# Mutating a nanobody against a Pseudomonas veronii glyoxalase superfamily protein

The target was a glyoxalase superfamily protein from Pseudomonas veronii, possibly a single domain of it.

Target sequence: MTTIETLKSQAKRLRTHLSANNIPLSHSQTLEAVAVMHGHRDWNTVSAMSKVAALQQEREPLMVYVTPDTSADELRGDVENLLRRAPMVIRFRLDTRITFEQARFARSVATEVEHVGVKVEFDSPL

Starting nanobody, numbered sequentially along the chain: EVQLVESGGGVVQPGGSLRLSCVASRIDISLYQMAWYRQTPGNQRDWLATISIDGFTSYADSVKGRFTVSRDNAKNTVYLQMNSLRPEDTALYYCRDKRFGYWGQGTLVTVSS

Predicted starting complex, target first:
Amino acid sequence: MTTIETLKSQAKRLRTHLSANNIPLSHSQTLEAVAVMHGHRDWNTVSAMSKVAALQQEREPLMVYVTPDTSADELRGDVENLLRRAPMVIRFRLDTRITFEQARFARSVATEVEHVGVKVEFDSPL
Amino acid sequence: EVQLVESGGGVVQPGGSLRLSCVASRIDISLYQMAWYRQTPGNQRDWLATISIDGFTSYADSVKGRFTVSRDNAKNTVYLQMNSLRPEDTALYYCRDKRFGYWGQGTLVTVSS
Repeated sequence: MTTIETLKSQAKRLRTHLSANNIPLSHSQTLEAVAVMHGHRDWNTVSAMSKVAALQQEREPLMVYVTPDTSADELRGDVENLLRRAPMVIRFRLDTRITFEQARFARSVATEVEHVGVKVEFDSPL
Repeated sequence: EVQLVESGGGVVQPGGSLRLSCVASRIDISLYQMAWYRQTPGNQRDWLATISIDGFTSYADSVKGRFTVSRDNAKNTVYLQMNSLRPEDTALYYCRDKRFGYWGQGTLVTVSS
């Protein structure tokens, strides 16, 4: 799915082209056309979807996912990237399939996160 | 169905450069961390690089300074710029979204002298 900012940019380019060819659409008409081109009902739908995505991101704490495929180096890199966002909370989600040793390592990394003043929460697996 | 499609692999001499692309469909990558991995026959996939939603990056020591991950959210695409390539970089390269764990099909990179 293309971002709302991408769709706005496409609408601007489309409107510029159409105006140059003496086909005057309003800004809002052009947004509607771009929405339909991308398979959305209308621009209100695009806007609503963008608001829902923003609310979901605002409501969920920053997540670190640990799966059987996650290496120690990858996990540290993921945490480092999240810490650069100056979070209040980082949540770890441990896949039920990880080994005891992977879980121990994830908890040791979580302790390091707490030492820098960031709250850590562990998500329950489903 | 979500798809990740890697491309840009090929044959290159040691010291050369390649740029890999990962184009996503039916998932908006601007909302997720994305990562690159590689795999040689008989081995596990090795993590190489991750890029966060805000553009922060992390790298495995083996590629730090030579590889650069970037994203173009407008094109729903992630890139891996590989410089100073070595024979040991020969592998099948994959991208992956870090939220749901979808994998691409891979693109083959061969570095031969």

All structures and mutation effects described here were inferred from computational predictions, and none was measured.

## Round 1: S52E and D54E

With S52E and D54E, both in CDR2, computed binding went up. Ser52 had only grazed the target's Asn81, whereas Glu52 lay against Asn81 and Arg85 and formed a salt bridge with the arginine. Glu54 still touched Arg85 but lacked the salt bridge Asp54 had made. A longer, acidic residue at 52 plausibly suited this basic spot, though neither mutation was tested alone. The double mutant became the template.

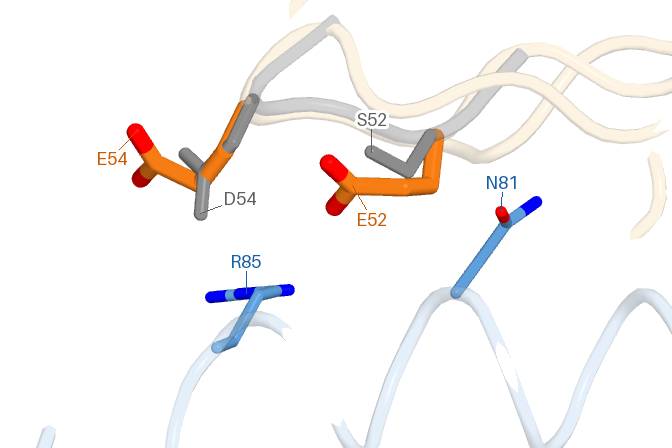
S52E and D54E beside target Asn81 and Arg85, with old side chains gray, new ones orange and target residues blue. Throughout, dashed lines are the polar contacts of just the one model drawn; a bond that most other predictions lack is treated as absent in the text.

## Round 2: S58I

S58I, in CDR2, brought a predicted gain. Ser58 had touched the target's Gly77 and hydrogen-bonded to Asn81. Isoleucine gave up that bond but covered Gly77, Glu80 and Asn81, probably filling the space that glycine leaves on a helix surface. The binder's Thr50 also picked up a hydrogen bond to target Asp78, and Phe56 traded its packing on Asn81 for a backbone hydrogen bond. Ile58 was carried forward.

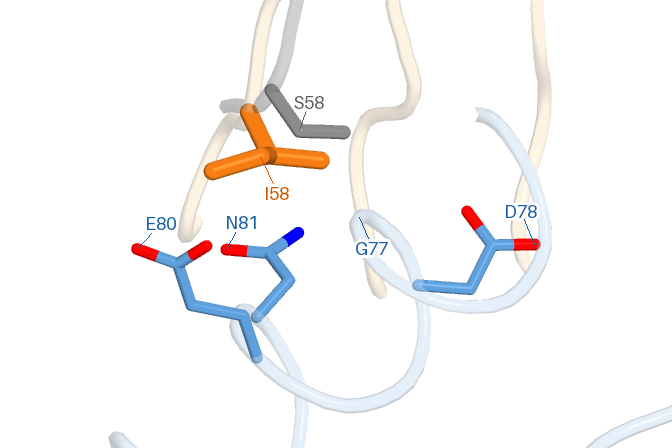
S58I with target Gly77, Asp78, Glu80 and Asn81.

## Round 3: I53V and R96Y

Pairing I53V in CDR2 with R96Y in CDR3 sent computed binding sharply down. In the template, Ile53 merely brushed the target's Arg85, while Arg96 formed a salt bridge with Asp69 in a target loop. The mutant could not be placed reliably, and this round alone could not tell the two mutations apart.

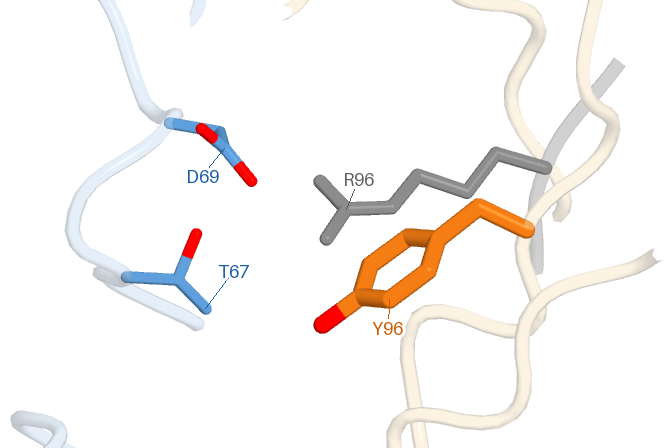
R96Y near target Thr67 and Asp69.

## Round 4: E54R and T57N

The CDR2 mutations E54R and T57N produced a large predicted loss. Glu54 had by now formed a salt bridge with the target's Arg85, and Thr57 made backbone hydrogen bonds to Asn81 and Arg84. No dependable model of the complex emerged. An arginine facing Arg85 would replace attraction with repulsion, although Asn57 may also have contributed.

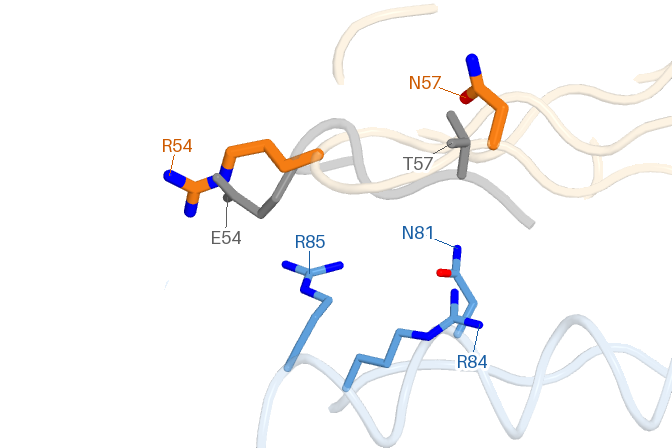
E54R and T57N with target Asn81, Arg84 and Arg85.

## Round 5: E52L and F56I

Computed binding fell steeply with E52L and F56I in CDR2, and the binder's position became uncertain. Leucine could not reproduce the salt bridge from Glu52 to the target's Arg85. Isoleucine lacked the flat ring that Phe56 had laid against Arg84 and Arg85. Either change could have been responsible.

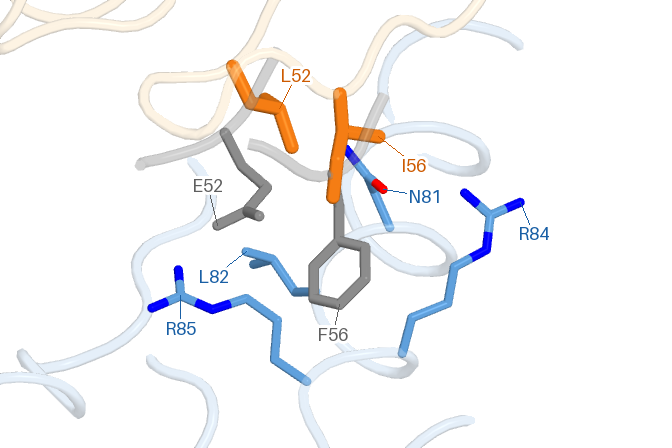
E52L and F56I with target Asn81, Leu82, Arg84 and Arg85.

## Round 6: L31Y and K98V

L31Y in CDR1, together with K98V in CDR3, gave a heavy predicted loss. Leu31 had no consistent contact, but Lys98 had formed salt bridges with Glu74 and Asp78 on the target helix. Removing that positive charge was the likelier cause, though the mutations were not separated and the mutant had no trustworthy placement.

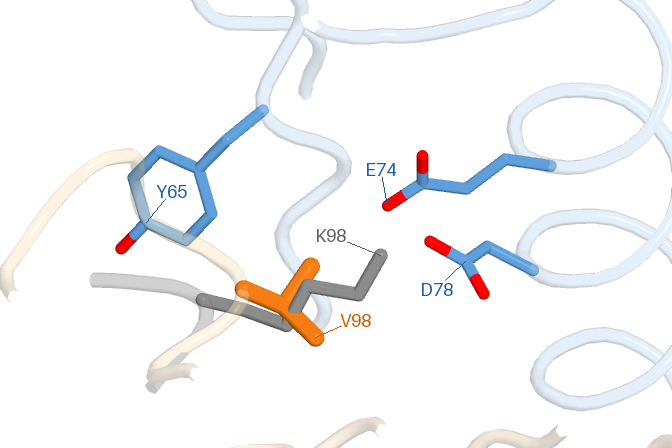
K98V laid onto the earlier design's pose, with target Tyr65, Glu74 and Asp78.

## Round 7: I53V

I53V on its own left computed binding essentially unchanged. Valine, like isoleucine, only skimmed the target's Arg85, so trimming this CDR2 side chain cost little. That pointed to R96Y as the cause of the loss in round 3. The template kept Ile53.

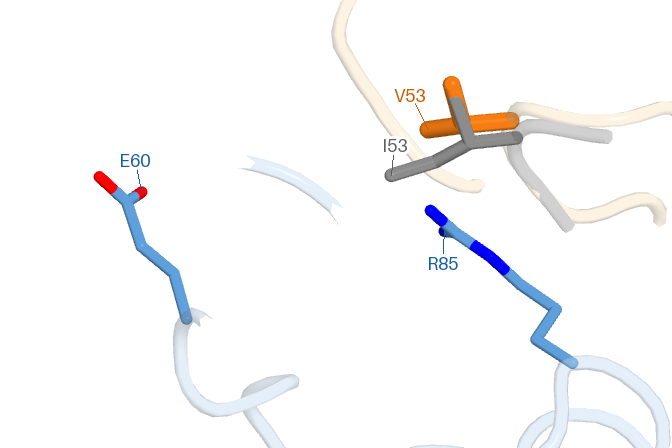
I53V near target Glu60 and Arg85.

## Round 8: I53L and R99F

A large predicted loss followed I53L in CDR2 and R99F in CDR3. Arg99 had rested against Tyr65 on a target strand, despite lying near the like-charged target Arg93. Phenylalanine removed that charge, yet no convincing complex was found. Since position 53 made so little contact and had tolerated valine, R99F was the stronger suspect.

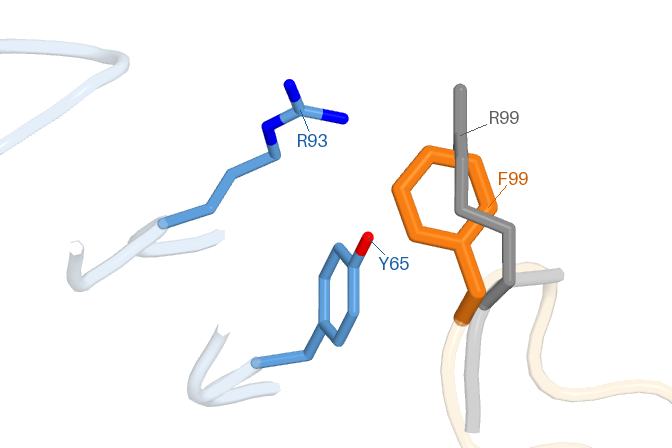
R99F laid onto the earlier design's pose, with target Tyr65 and Arg93.

## Round 9: I53N

I53N made no appreciable difference to computed binding. Asparagine turned a glancing CDR2 contact with the target's Arg85 into a hydrogen bond. An exposed hydrogen bond often does little more than replace one with water, which might explain the lack of benefit. Asn53 was not adopted.

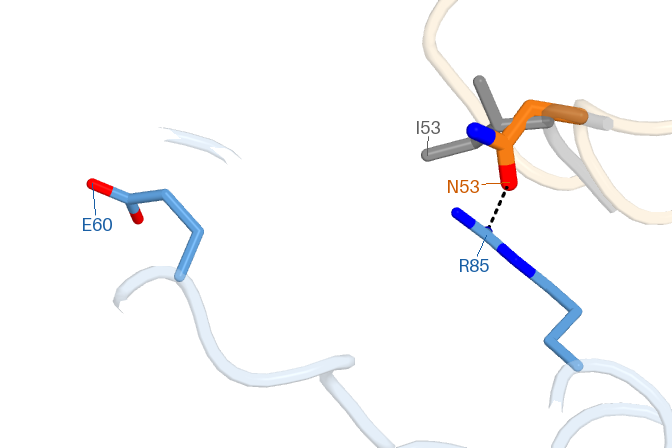
I53N near target Glu60 and Arg85.

## Round 10: K98R

With K98R in CDR3, computed binding dropped a long way. Arginine kept the charge that Lys98 had offered to the target's Glu74 and Asp78, but the binder no longer docked with any certainty. Charge alone was evidently insufficient. The site may fit lysine's compact amino group better than a broad guanidinium.

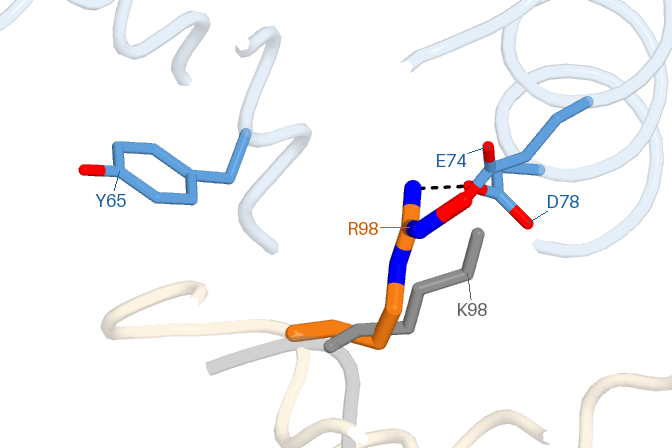
K98R with target Tyr65, Glu74 and Asp78.

## Round 11: E54L and F56G

E54L and F56G, both in CDR2, registered a predicted loss. Leu54 still leaned on the target's Arg85, without the salt bridge. Gly56 preserved the backbone hydrogen bond to Asn81 but had no ring to cover Arg84 and Arg85. The binder stayed in place with a thinner interface, and either subtraction could have mattered.

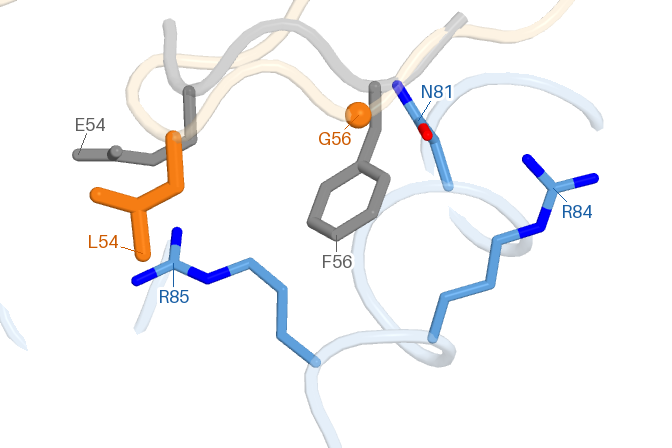
E54L and F56G with target Asn81, Arg84 and Arg85.

## Round 12: E52G and I58S

Computed binding went far down when E52G and I58S were combined in CDR2, leaving no reliable arrangement to inspect. Serine reversed round 2, removing the isoleucine that covered the target's Gly77, Glu80 and Asn81. Earlier designs had docked with Ser58, however, so losing the salt bridge from Glu52 to target Arg85 probably added to the damage.

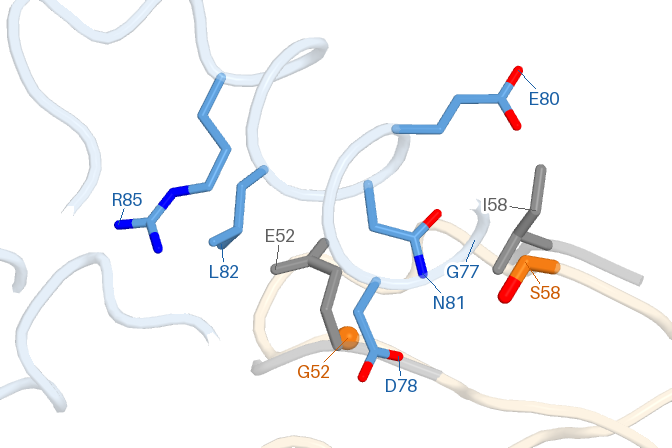
E52G and I58S with target Gly77, Asp78, Glu80, Asn81, Leu82 and Arg85.

## Round 13: F56H

The single CDR2 mutation F56H caused a large predicted loss. Histidine kept the backbone hydrogen bond to the target's Asn81 and still lay against Arg84 and Arg85. A more polar ring may be a poorer partner for arginines, but the contacts explained neither the size of the loss nor why the Gly56 double mutant had suffered less.

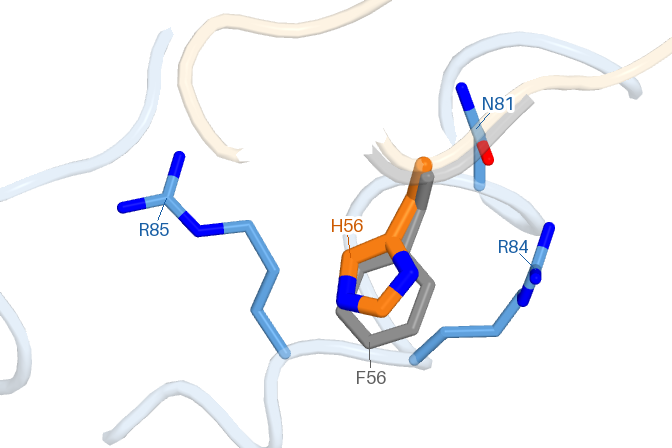
F56H with target Asn81, Arg84 and Arg85.

## Round 14: E52D and F56I

For E52D with F56I, computed binding again went sharply down, and the complex was poorly defined. Aspartate retained the charge of Glu52 but might have been too short to reach the target's Arg85. As in round 5, CDR2 also lost the Phe56 ring, so F56I could have accounted for both results without being proven to.

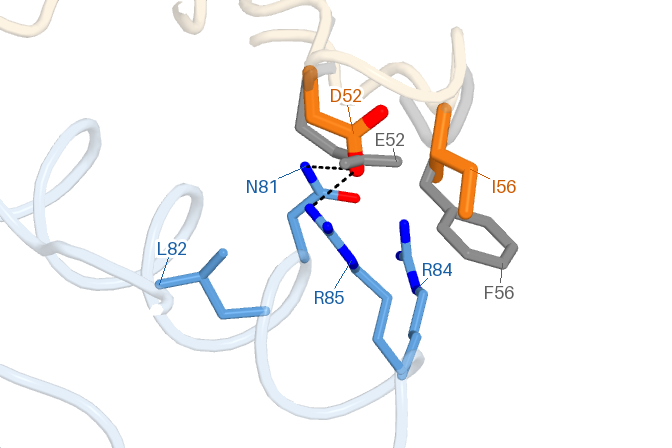
E52D and F56I with target Asn81, Leu82, Arg84 and Arg85.

## Round 15: I53T and F100H

I53T in CDR2 and F100H in CDR3 together yielded a predicted gain. Thr53 hydrogen-bonded to the target's Arg85, and the binder's Lys98 settled against target Tyr65. His100, like the phenylalanine before it, made no lasting contact. Asn53 had also bonded to Arg85 without benefit, so the new bond was not a sufficient explanation. Both mutations entered the template, with the credit unresolved.

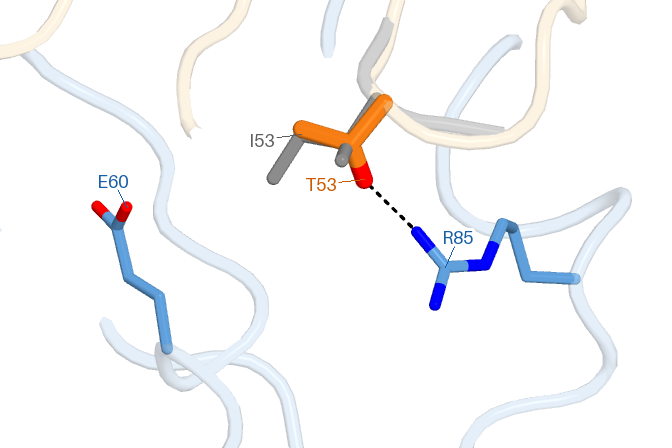
I53T near target Glu60 and Arg85.

## Round 16: R96S

R96S, in CDR3, raised computed binding. Serine abandoned the salt bridge to the target's Asp69 and made no stable contact itself, but its neighbors gained. His100 now touched and hydrogen-bonded to target Thr67, Lys98 packed against Asp78, and Arg99 no longer sat near target Arg93. A small residue at 96 apparently let CDR3 seat better, which would also fit the loss with bulky tyrosine. Ser96 joined the template.

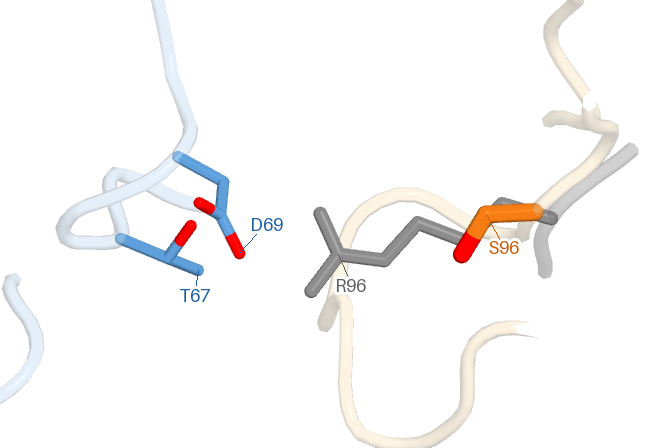
R96S near target Thr67 and Asp69.

## Round 17: T57E

T57E in CDR2 led to a steep predicted loss. The backbone hydrogen bond to the target's Arg84 survived, but packing loosened elsewhere. The binder's Gln33 and Glu52 came off target Leu82, and Thr50 no longer packed against Asp78. Threonine's branched side chain may have helped hold CDR2 in register with the helix.

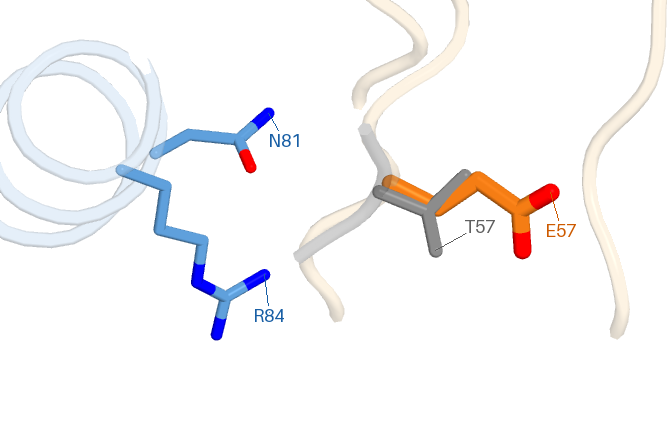
T57E with target Asn81 and Arg84.

## Round 18: Q33F and T57S

Computed binding declined greatly with Q33F in CDR1 and T57S in CDR2. Phe33 still touched the target's Leu82 but could not make glutamine's hydrogen bond to the Met63 backbone. Ser57 kept its backbone bond to Arg84. The binder's Thr50 and Glu52 lost the same packing as in round 17, although Glu52 gained contact with target Asn81, and Phe56 lost its backbone bond to that residue. The overlap hinted that position 57 shared the blame.

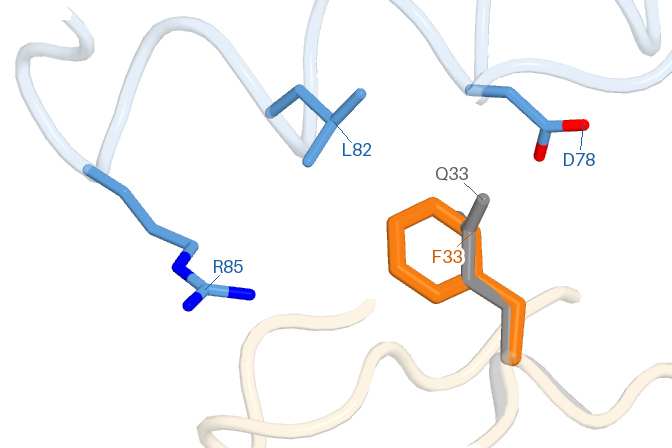
Q33F, with the old binder laid onto the new pose, and target Asp78, Leu82 and Arg85.

## Round 19: R99K

R99K in CDR3 resulted in a large predicted loss. Lysine still lay against the target's Tyr65, and the binder's Thr57 gained a backbone hydrogen bond to Asn81. However, His100 lost its hold on target Thr67, and Lys98 its packing on Asp78. These were the contacts gained in round 16, suggesting that arginine helped position the surrounding loop.

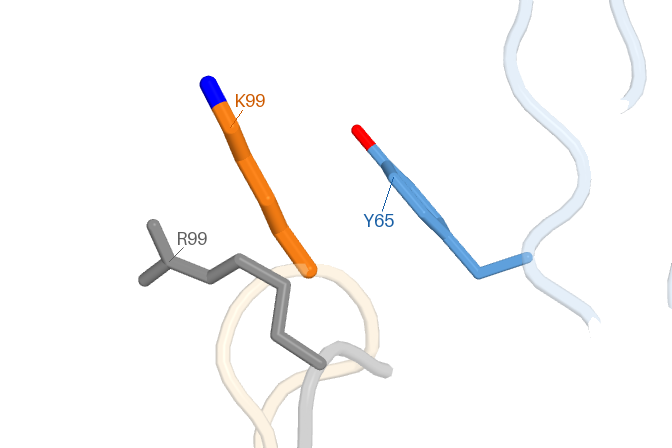
R99K beside target Tyr65, with the old binder laid onto the new pose.

## The final design and what the target favors

The round 16 template was the best overall, carrying S52E, I53T, D54E, S58I, R96S and F100H. Its modelled interface was confident, and its computed binding was far above the start.

Final sequence: EVQLVESGGGVVQPGGSLRLSCVASRIDISLYQMAWYRQTPGNQRDWLATIETEGFTIYADSVKGRFTVSRDNAKNTVYLQMNSLRPEDTALYYCSDKRHGYWGQGTLVTVSS

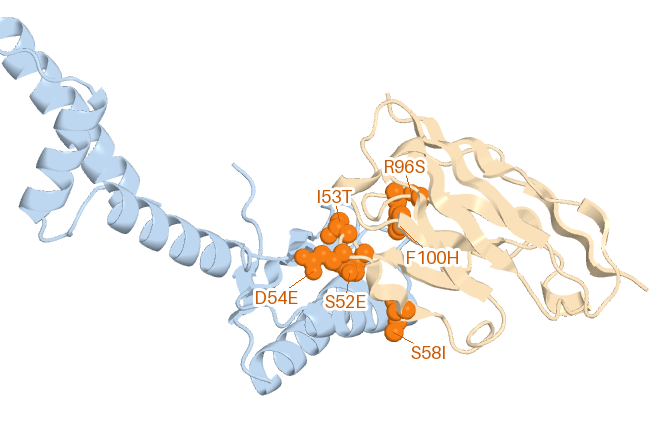
The whole final complex, target pale blue and binder pale orange, with side chains that differ from the start as orange spheres.

The predictions favored a binder that matched both charged ends of the target's helix. At the basic end, binder Glu52 and Glu54 paired with Arg85, Thr53 hydrogen-bonded to it, and Phe56 covered Arg84 and Arg85. At the acidic end, binder Lys98 bridged Glu74 and Asp78, supported by Tyr37, Trp47 and Thr50. Between them, hydrophobic Ile58 was preferred to serine over the target's Gly77.

Beside the helix, binder Gln33 reached the target's Met63 backbone and Arg99 lay on Tyr65. A small residue at binder position 96 was favored, with His100 and Trp103 meeting the target loop from Thr67 to Thr70.

The predictions argued against replacing binder Phe56, Thr57, Lys98 or Arg99, even with similar residues, and against tyrosine at 96. Removing the acids at 52 and 54 also looked unfavorable, though this was only tested alongside other mutations. Position 53 was the most forgiving, accepting small polar and nonpolar side chains alike.